Engineer: The target is a GIY-YIG domain-containing protein, possibly just one domain of it: MNWLVYLIRCSDGTLYTGITTDIERRLREHATGKGAKYFRGRQPVELLYLEEGHDRSSASKREIAIKRLRRTEKDLLPASTSNSLSRPDFALSWSPLLREVAVRQDPAATAP

The starting binder is a nanobody: QVQLVESGGGLVQPGGSLRLSCVDSRSIYTYKSMNWYRQAPGKERELVAALTSGGSTNYADSVKGRFTISRDNAKNTVYLQMRDLKPEDTAVYYCNLERKYGLVPDPWGQGTQVTVSS

How does it sit?

Analyst: Every structure and binding change here comes from computer prediction, with nothing measured in a lab. Numbering runs sequentially along each chain, without an antibody scheme.

The binder's CDR3 lies along a target strand, where its Y101 and L103 pair backbones with target L47 and V45. Binder R99 forms a salt bridge with target E46, close to the like-charged target R9. In CDR1, T30 hydrogen-bonds to that same E46, and Y29 rests on target A79.

Engineer: Binder V104 packs against target V45. Describe the change in predicted affinity from swapping V to H at position 104.

Analyst: Predicted affinity falls, and the candidate has no reliable pose. A larger, more polar ring may fit poorly against that nonpolar neighbor.

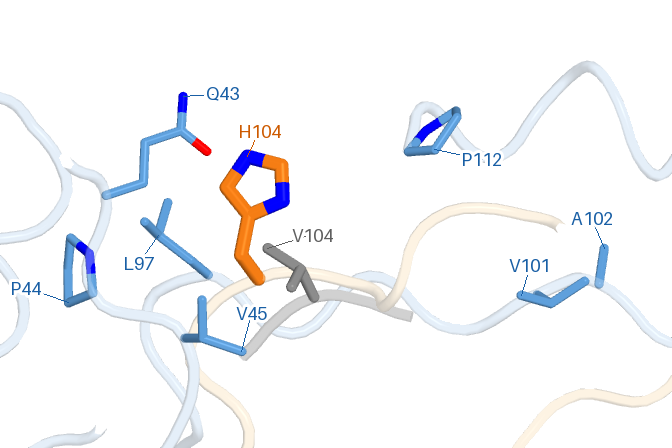
V to H at binder position 104 near target P44 and V45, with the old side chain gray, the new one orange and target residues blue. Dashes in these pictures mark polar contacts in a single prediction; a bond that most other predictions lack is treated as absent in the text.

Engineer: Next come Y to F at position 31 and L to I at position 103. Y31 has no stable contact, while L103 touches target L27, P44, V45, W94 and L98. Do these damage the interface?

Analyst: No, they likely benefit binding, and this becomes the parent sequence. The pose shifts, and I103 trades target W94 and L98 for I8, E46 and L47. Isoleucine suits extended strands, and F31 makes no lasting contact, so position 103 is the likelier contributor, though neither swap is tested alone.

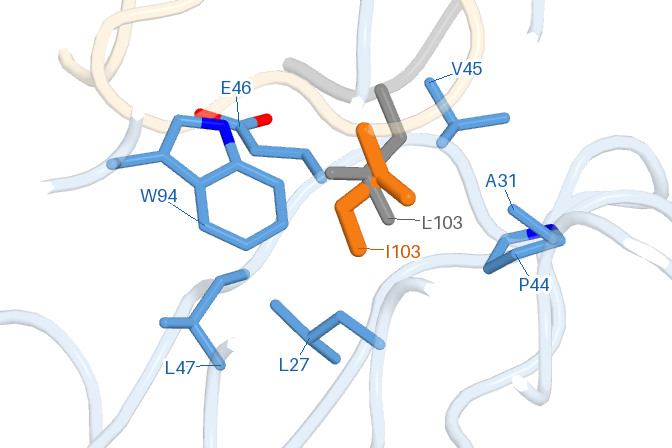
L to I at binder position 103, among target L27, V45 and L47.

Engineer: Binder T30 and R99 both engage target E46. Is binding enhanced by T to K at position 30 with R to Y at position 99?

Analyst: No, predicted binding is essentially unaltered, so the parent sequence stays. K30 hydrogen-bonds to the backbone of target P78. Y99 still lies against target V45 and E46 and hydrogen-bonds to R9, while binder D106 gains a salt bridge to that arginine. These may offset the lost bonds to E46.

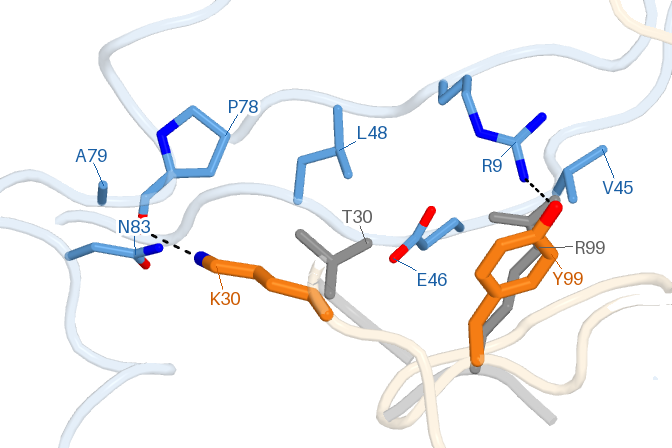
T to K at binder position 30 and R to Y at position 99, near target R9, E46 and P78.

Engineer: What happens to predicted affinity with T to S at position 30, where threonine bonds to target E46?

Analyst: It holds steady, and the swap is not kept. S30 only grazes E46, suggesting the hydrogen bond contributes little.

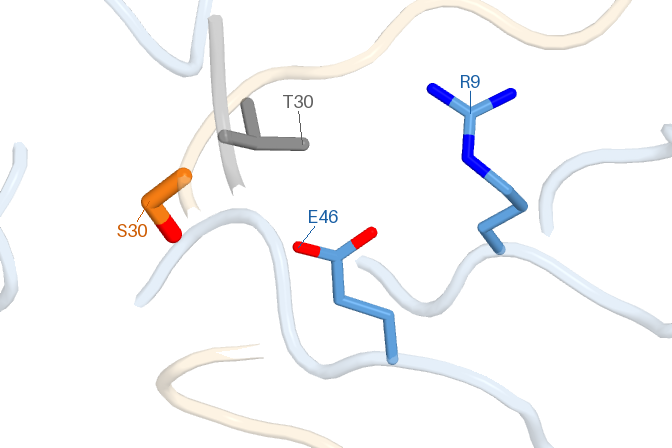
T to S at binder position 30, near target R9 and E46.

Engineer: Binder Y101 pairs backbones with target L47 and touches L47 and L85. Does Y to P at position 101 damage the interface?

Analyst: Yes, binding likely suffers badly, and no dependable pose emerges. Proline lacks both the backbone NH used in strand pairing and the aromatic ring, and either loss could matter.

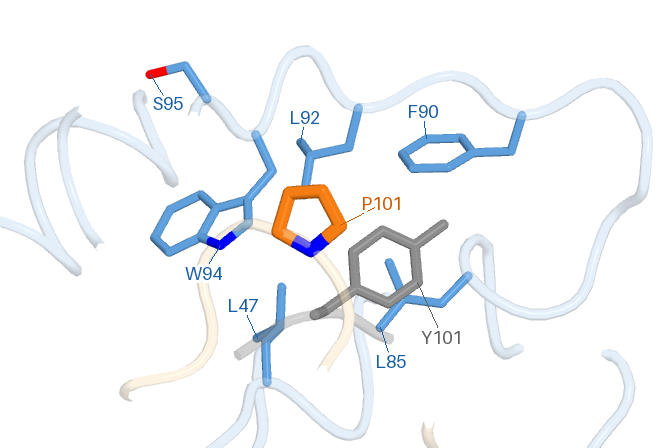
Y to P at binder position 101, overlaid on the earlier pose near target L47 and L85.

Engineer: Binder K100 brushes target L85, and G102 lightly meets target V45, E46, W94 and R99. Do K to Y at position 100 and G to N at position 102 enhance binding?

Analyst: No, predicted binding is greatly diminished, and the pose is uncertain. Position 102 may need glycine's small size or flexibility, but the two effects cannot be separated.

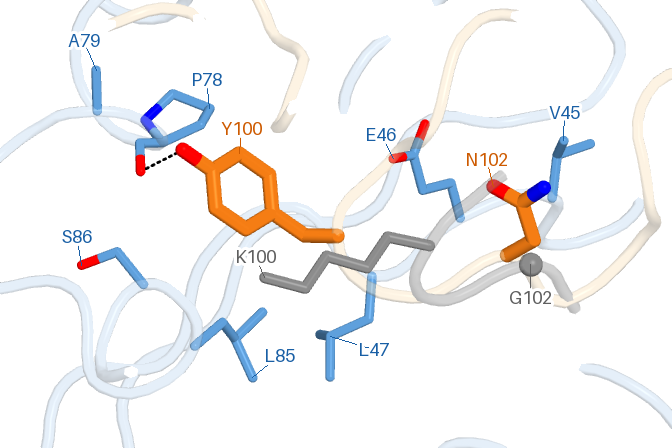
K to Y at binder position 100 and G to N at position 102, near target V45, E46 and L85.

Engineer: Binder S27 makes only glancing contact with target R9. How does predicted affinity respond to S to G at position 27?

Analyst: It stays about level, and serine remains. G27 has no steady contact, so the side chain probably adds little.

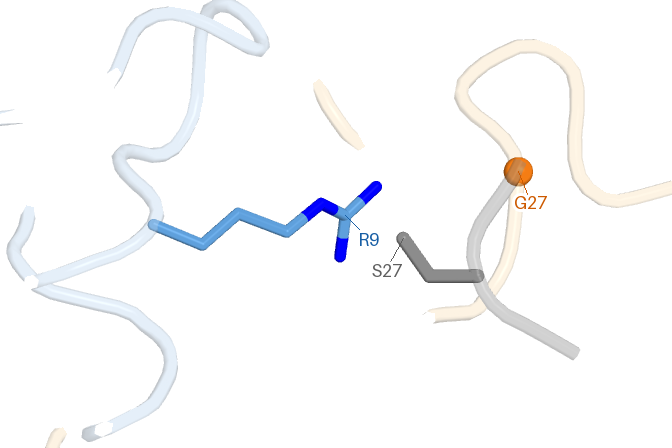
S to G at binder position 27 near target R9, with the old binder overlaid on the new pose.

Engineer: Binder P105 rests on target A102. Does P to V at position 105 harm the interface?

Analyst: No, binding likely benefits, giving a new parent sequence. The pose shifts, and V105 packs against target P96, L97 and L98, with backbone hydrogen bonds to target L97 and R99. Binder I103 also pairs with L97. Replacing proline frees a backbone NH, which plausibly lets CDR3 pair with this second stretch of target.

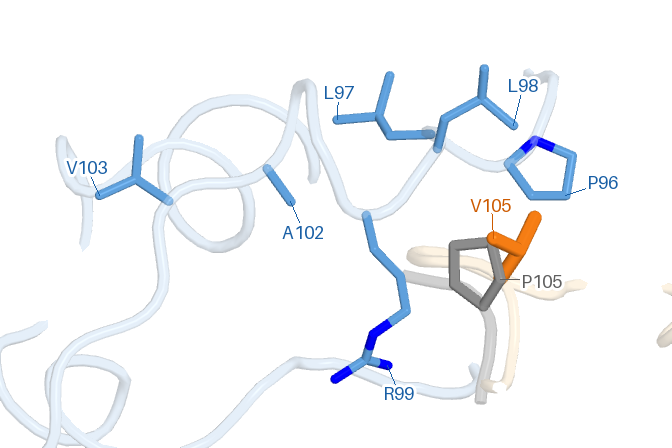
P to V at binder position 105, beside target P96, L97, L98 and R99.

Engineer: Binder T30 still bonds to target E46. Is binding enhanced by T to F at position 30?

Analyst: Yes, predicted binding is enhanced, and the swap carries forward. F30 settles against target P78, L85 and S86. Binder Y29 and Y101 gain hydrogen bonds to the target backbone at D75 and L85, though V105 loses its bond to target R99. Covering this largely nonpolar patch seems worth more than threonine's hydrogen bond.

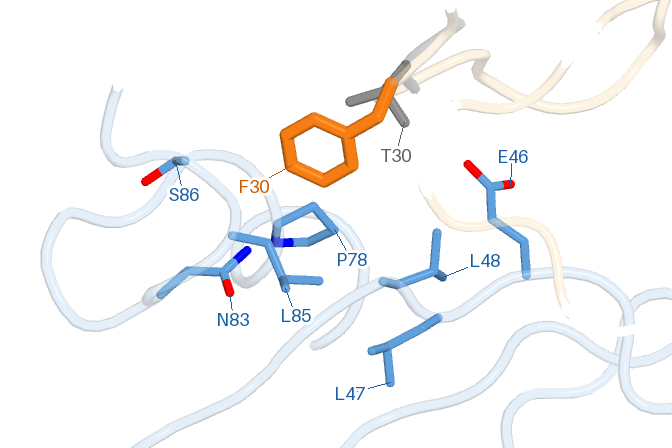
T to F at binder position 30, near target P78, L85 and S86.

Engineer: Binder K100 now has no steady contact. Describe the change in predicted affinity from K to R at position 100.

Analyst: It falls, so lysine stays. R100 has no steady contact either, and the contacts don't explain the drop.

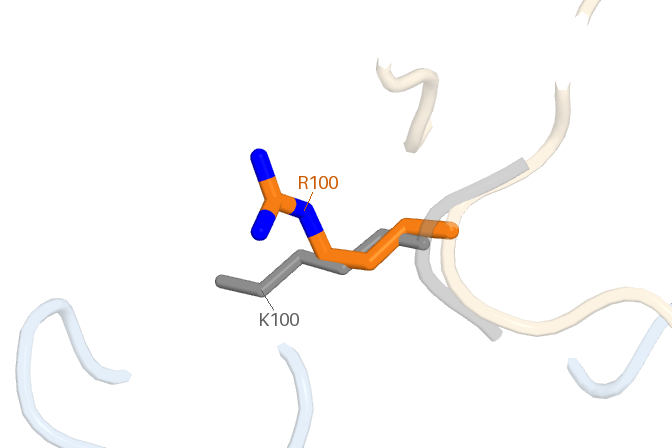
K to R at binder position 100, with no target residue close enough to draw.

Engineer: Binder R26 touches target R9 and G13, bonds to the D12 backbone and sits near the positive R71. Binder R99 bridges to target E46. Do R to M at position 26 and R to E at position 99 damage the interface?

Analyst: Yes, binding likely suffers severely, with no trustworthy pose. E99 would put a negative charge beside target E46, a plausible cause, though M26 may share the blame.

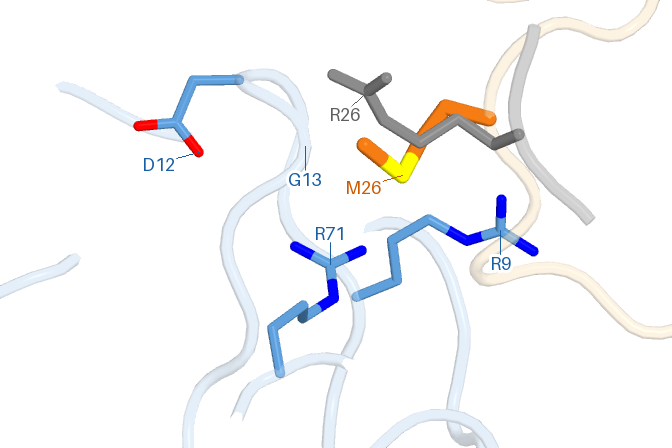
R to M at binder position 26, overlaid on the earlier pose near target R9, D12 and R71.

Engineer: Binder F30 sits against target P78, L85 and S86. Does F to W at position 30 enhance binding?

Analyst: No, predicted binding is sharply diminished. W30 keeps only P78, the pose moves, and CDR3 loses hydrogen bonds to target W94 and L97. The larger ring is probably too bulky for the patch.

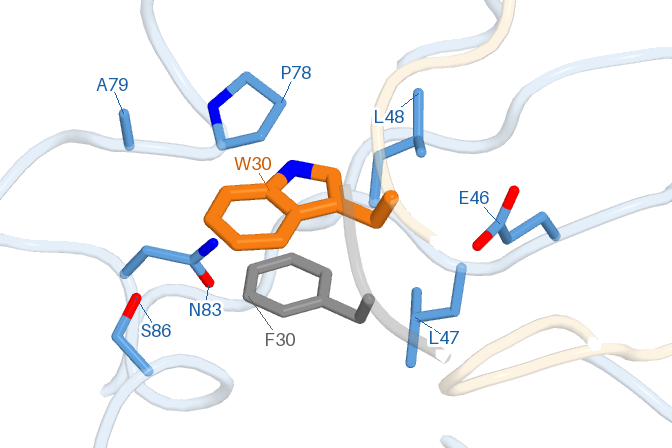
F to W at binder position 30, near target L48, P78 and S86.

Engineer: Binder R26 lies by target R9, and I103 nestles among target I8, L27 and P44 through L47. What do R to Y at position 26 and I to Y at position 103 do to predicted affinity?

Analyst: It falls steeply. In a shifted pose, Y26 touches target R9, while Y103 loses I8, E46, L47 and the pairing with L97. Tyrosine may be too big for that pocket, but this candidate alone cannot assign blame.

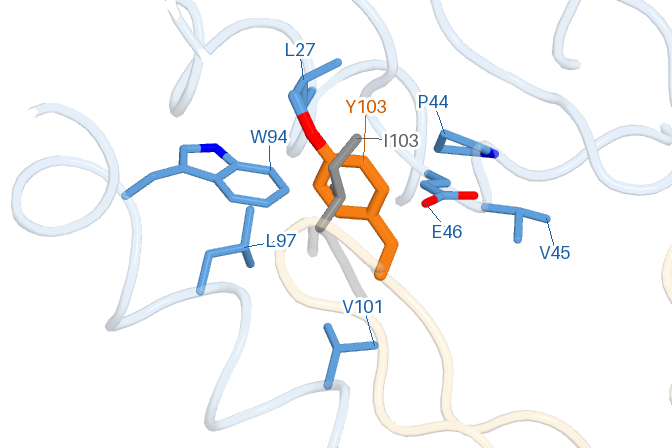
I to Y at binder position 103, near target L27, V45 and W94.

Engineer: Binder R99 lies on target V45 and bridges to E46. Does R to L at position 99 hurt the interface?

Analyst: Yes, binding likely suffers greatly, and no convincing pose remains. Tyrosine was tolerated here alongside K30, so the requirement may be a long side chain that can donate a hydrogen bond, rather than a positive charge.

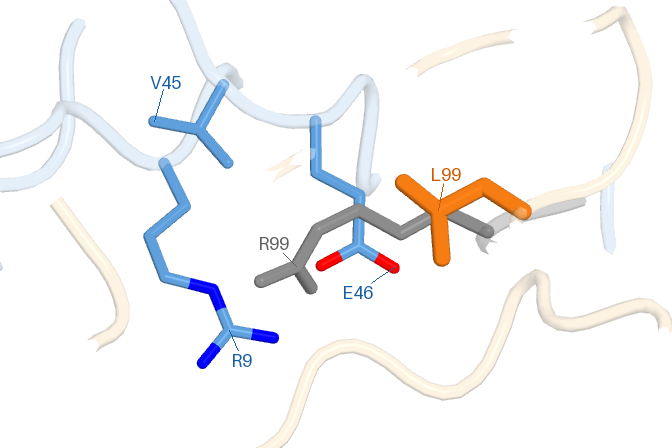
R to L at binder position 99, overlaid on the earlier pose near target R9, V45 and E46.

Engineer: With binder F30 on the target's P78 and L85 patch, is binding enhanced by F to G at position 30?

Analyst: No, it is predicted to be much weaker. G30 hardly reaches target E46, the pose shifts, and binder R26 and Y29 lose contacts with target R9 and D75. The ring probably helps hold CDR1 in place.

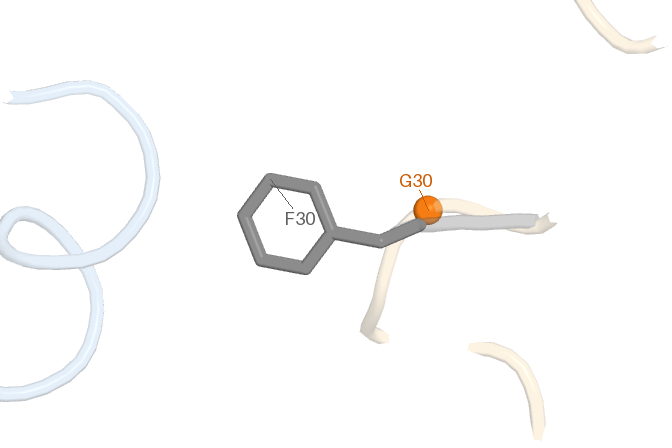
F to G at binder position 30, with the old binder overlaid on the new pose and no target residue close enough to draw.

Engineer: Binder R26 remains near target R9 and R71, and S56 in CDR2 has no stable contact. Describe the change in predicted affinity from R to Y at position 26 with S to T at position 56.

Analyst: Predicted affinity rises, and both swaps enter the parent sequence. Y26 packs against target S11 and V45 and makes a backbone hydrogen bond to R9. Binder Y29 lets go of target L48 and D75, but it and F30 gain backbone bonds to E46.

T56 makes no steady contact, so Y26 is the likelier cause, perhaps by removing a positive charge near target arginines. That also points to Y103 as the problem in the earlier pairing.

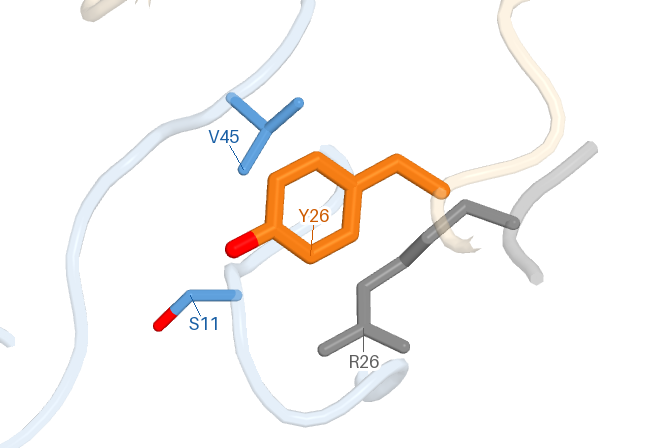
R to Y at binder position 26 near target S11 and V45, with the old binder overlaid on the new pose.

Engineer: Binder S33 has no lasting contact. Does S to R at position 33 damage the interface?

Analyst: No, binding likely holds, though the swap is not adopted. R33 finds no steady partner. Binder V2 picks up target R9 and S11 as Y26 loses its contacts, possibly an even trade.

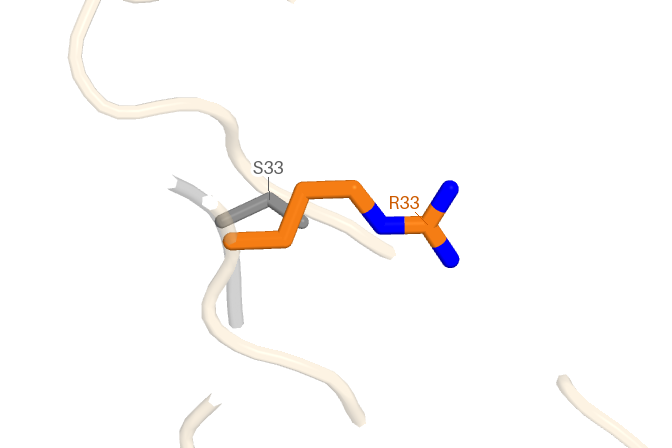
S to R at binder position 33, with no target residue close enough to draw.

Engineer: Binder I103 fills the pocket by target I8, L27 and L47, and D106 forms a salt bridge with target R99. Is binding enhanced by I to Y at position 103 with D to E at position 106?

Analyst: No, predicted binding is greatly diminished. The pose shifts, Y103 touches target L27, V45 and L98 without its backbone pairing, and E106 loses the salt bridge. Binder Y101 also parts from target L47. Both candidates with Y103 fare badly, suggesting crowding, though E106 may contribute.

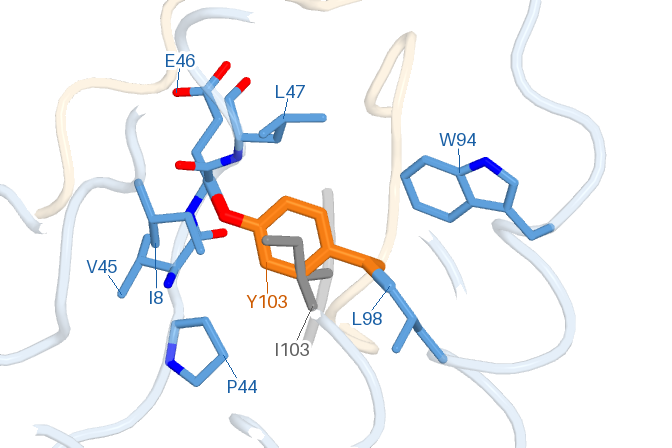
I to Y at binder position 103, near target I8, V45, L47 and L98.

Engineer: Which design comes out best overall?

Analyst: The one carrying Y26, F30, F31, T56, I103 and V105. It is predicted to bind far better than the start, with a confidently modelled interface. Its sequence is: QVQLVESGGGLVQPGGSLRLSCVDSYSIYFFKSMNWYRQAPGKERELVAALTSGGTTNYADSVKGRFTISRDNAKNTVYLQMRDLKPEDTAVYYCNLERKYGIVVDPWGQGTQVTVSS

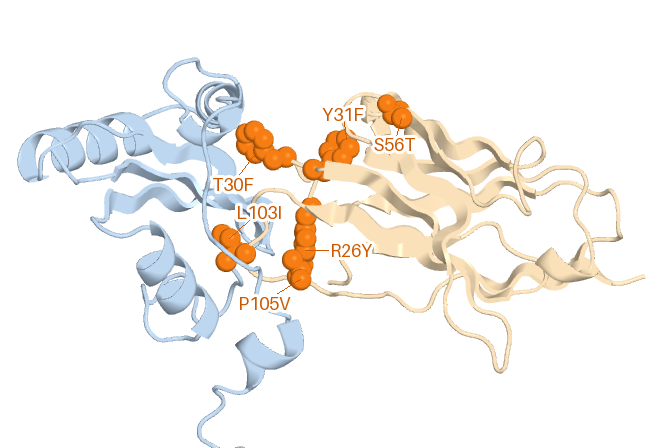
The final complex, with the target pale blue, the binder pale orange and side chains that differ from the start as orange spheres.

Engineer: So what does this target want from a binder?

Analyst: The predictions favor a CDR3 that pairs backbones with two target stretches, P44 to L47 and L97 to R99. On the binder, that means tyrosine at 101, probably glycine at 102, and compact, branched hydrophobic residues at 103 through 105. Binder D106 adds a salt bridge to target R99.

In CDR1, they favor phenylalanine at 30 against target P78 and L85, and probably tyrosine at 26, with the loop's backbone bonding to target R9 and E46. Binder K100 and R99 are best kept, although neither is among the final design's main contacts.

They disfavor proline at binder positions 101 and 105, tryptophan or glycine at 30, histidine at 104 and leucine at 99, and probably also glutamate at 99 and tyrosine at 103.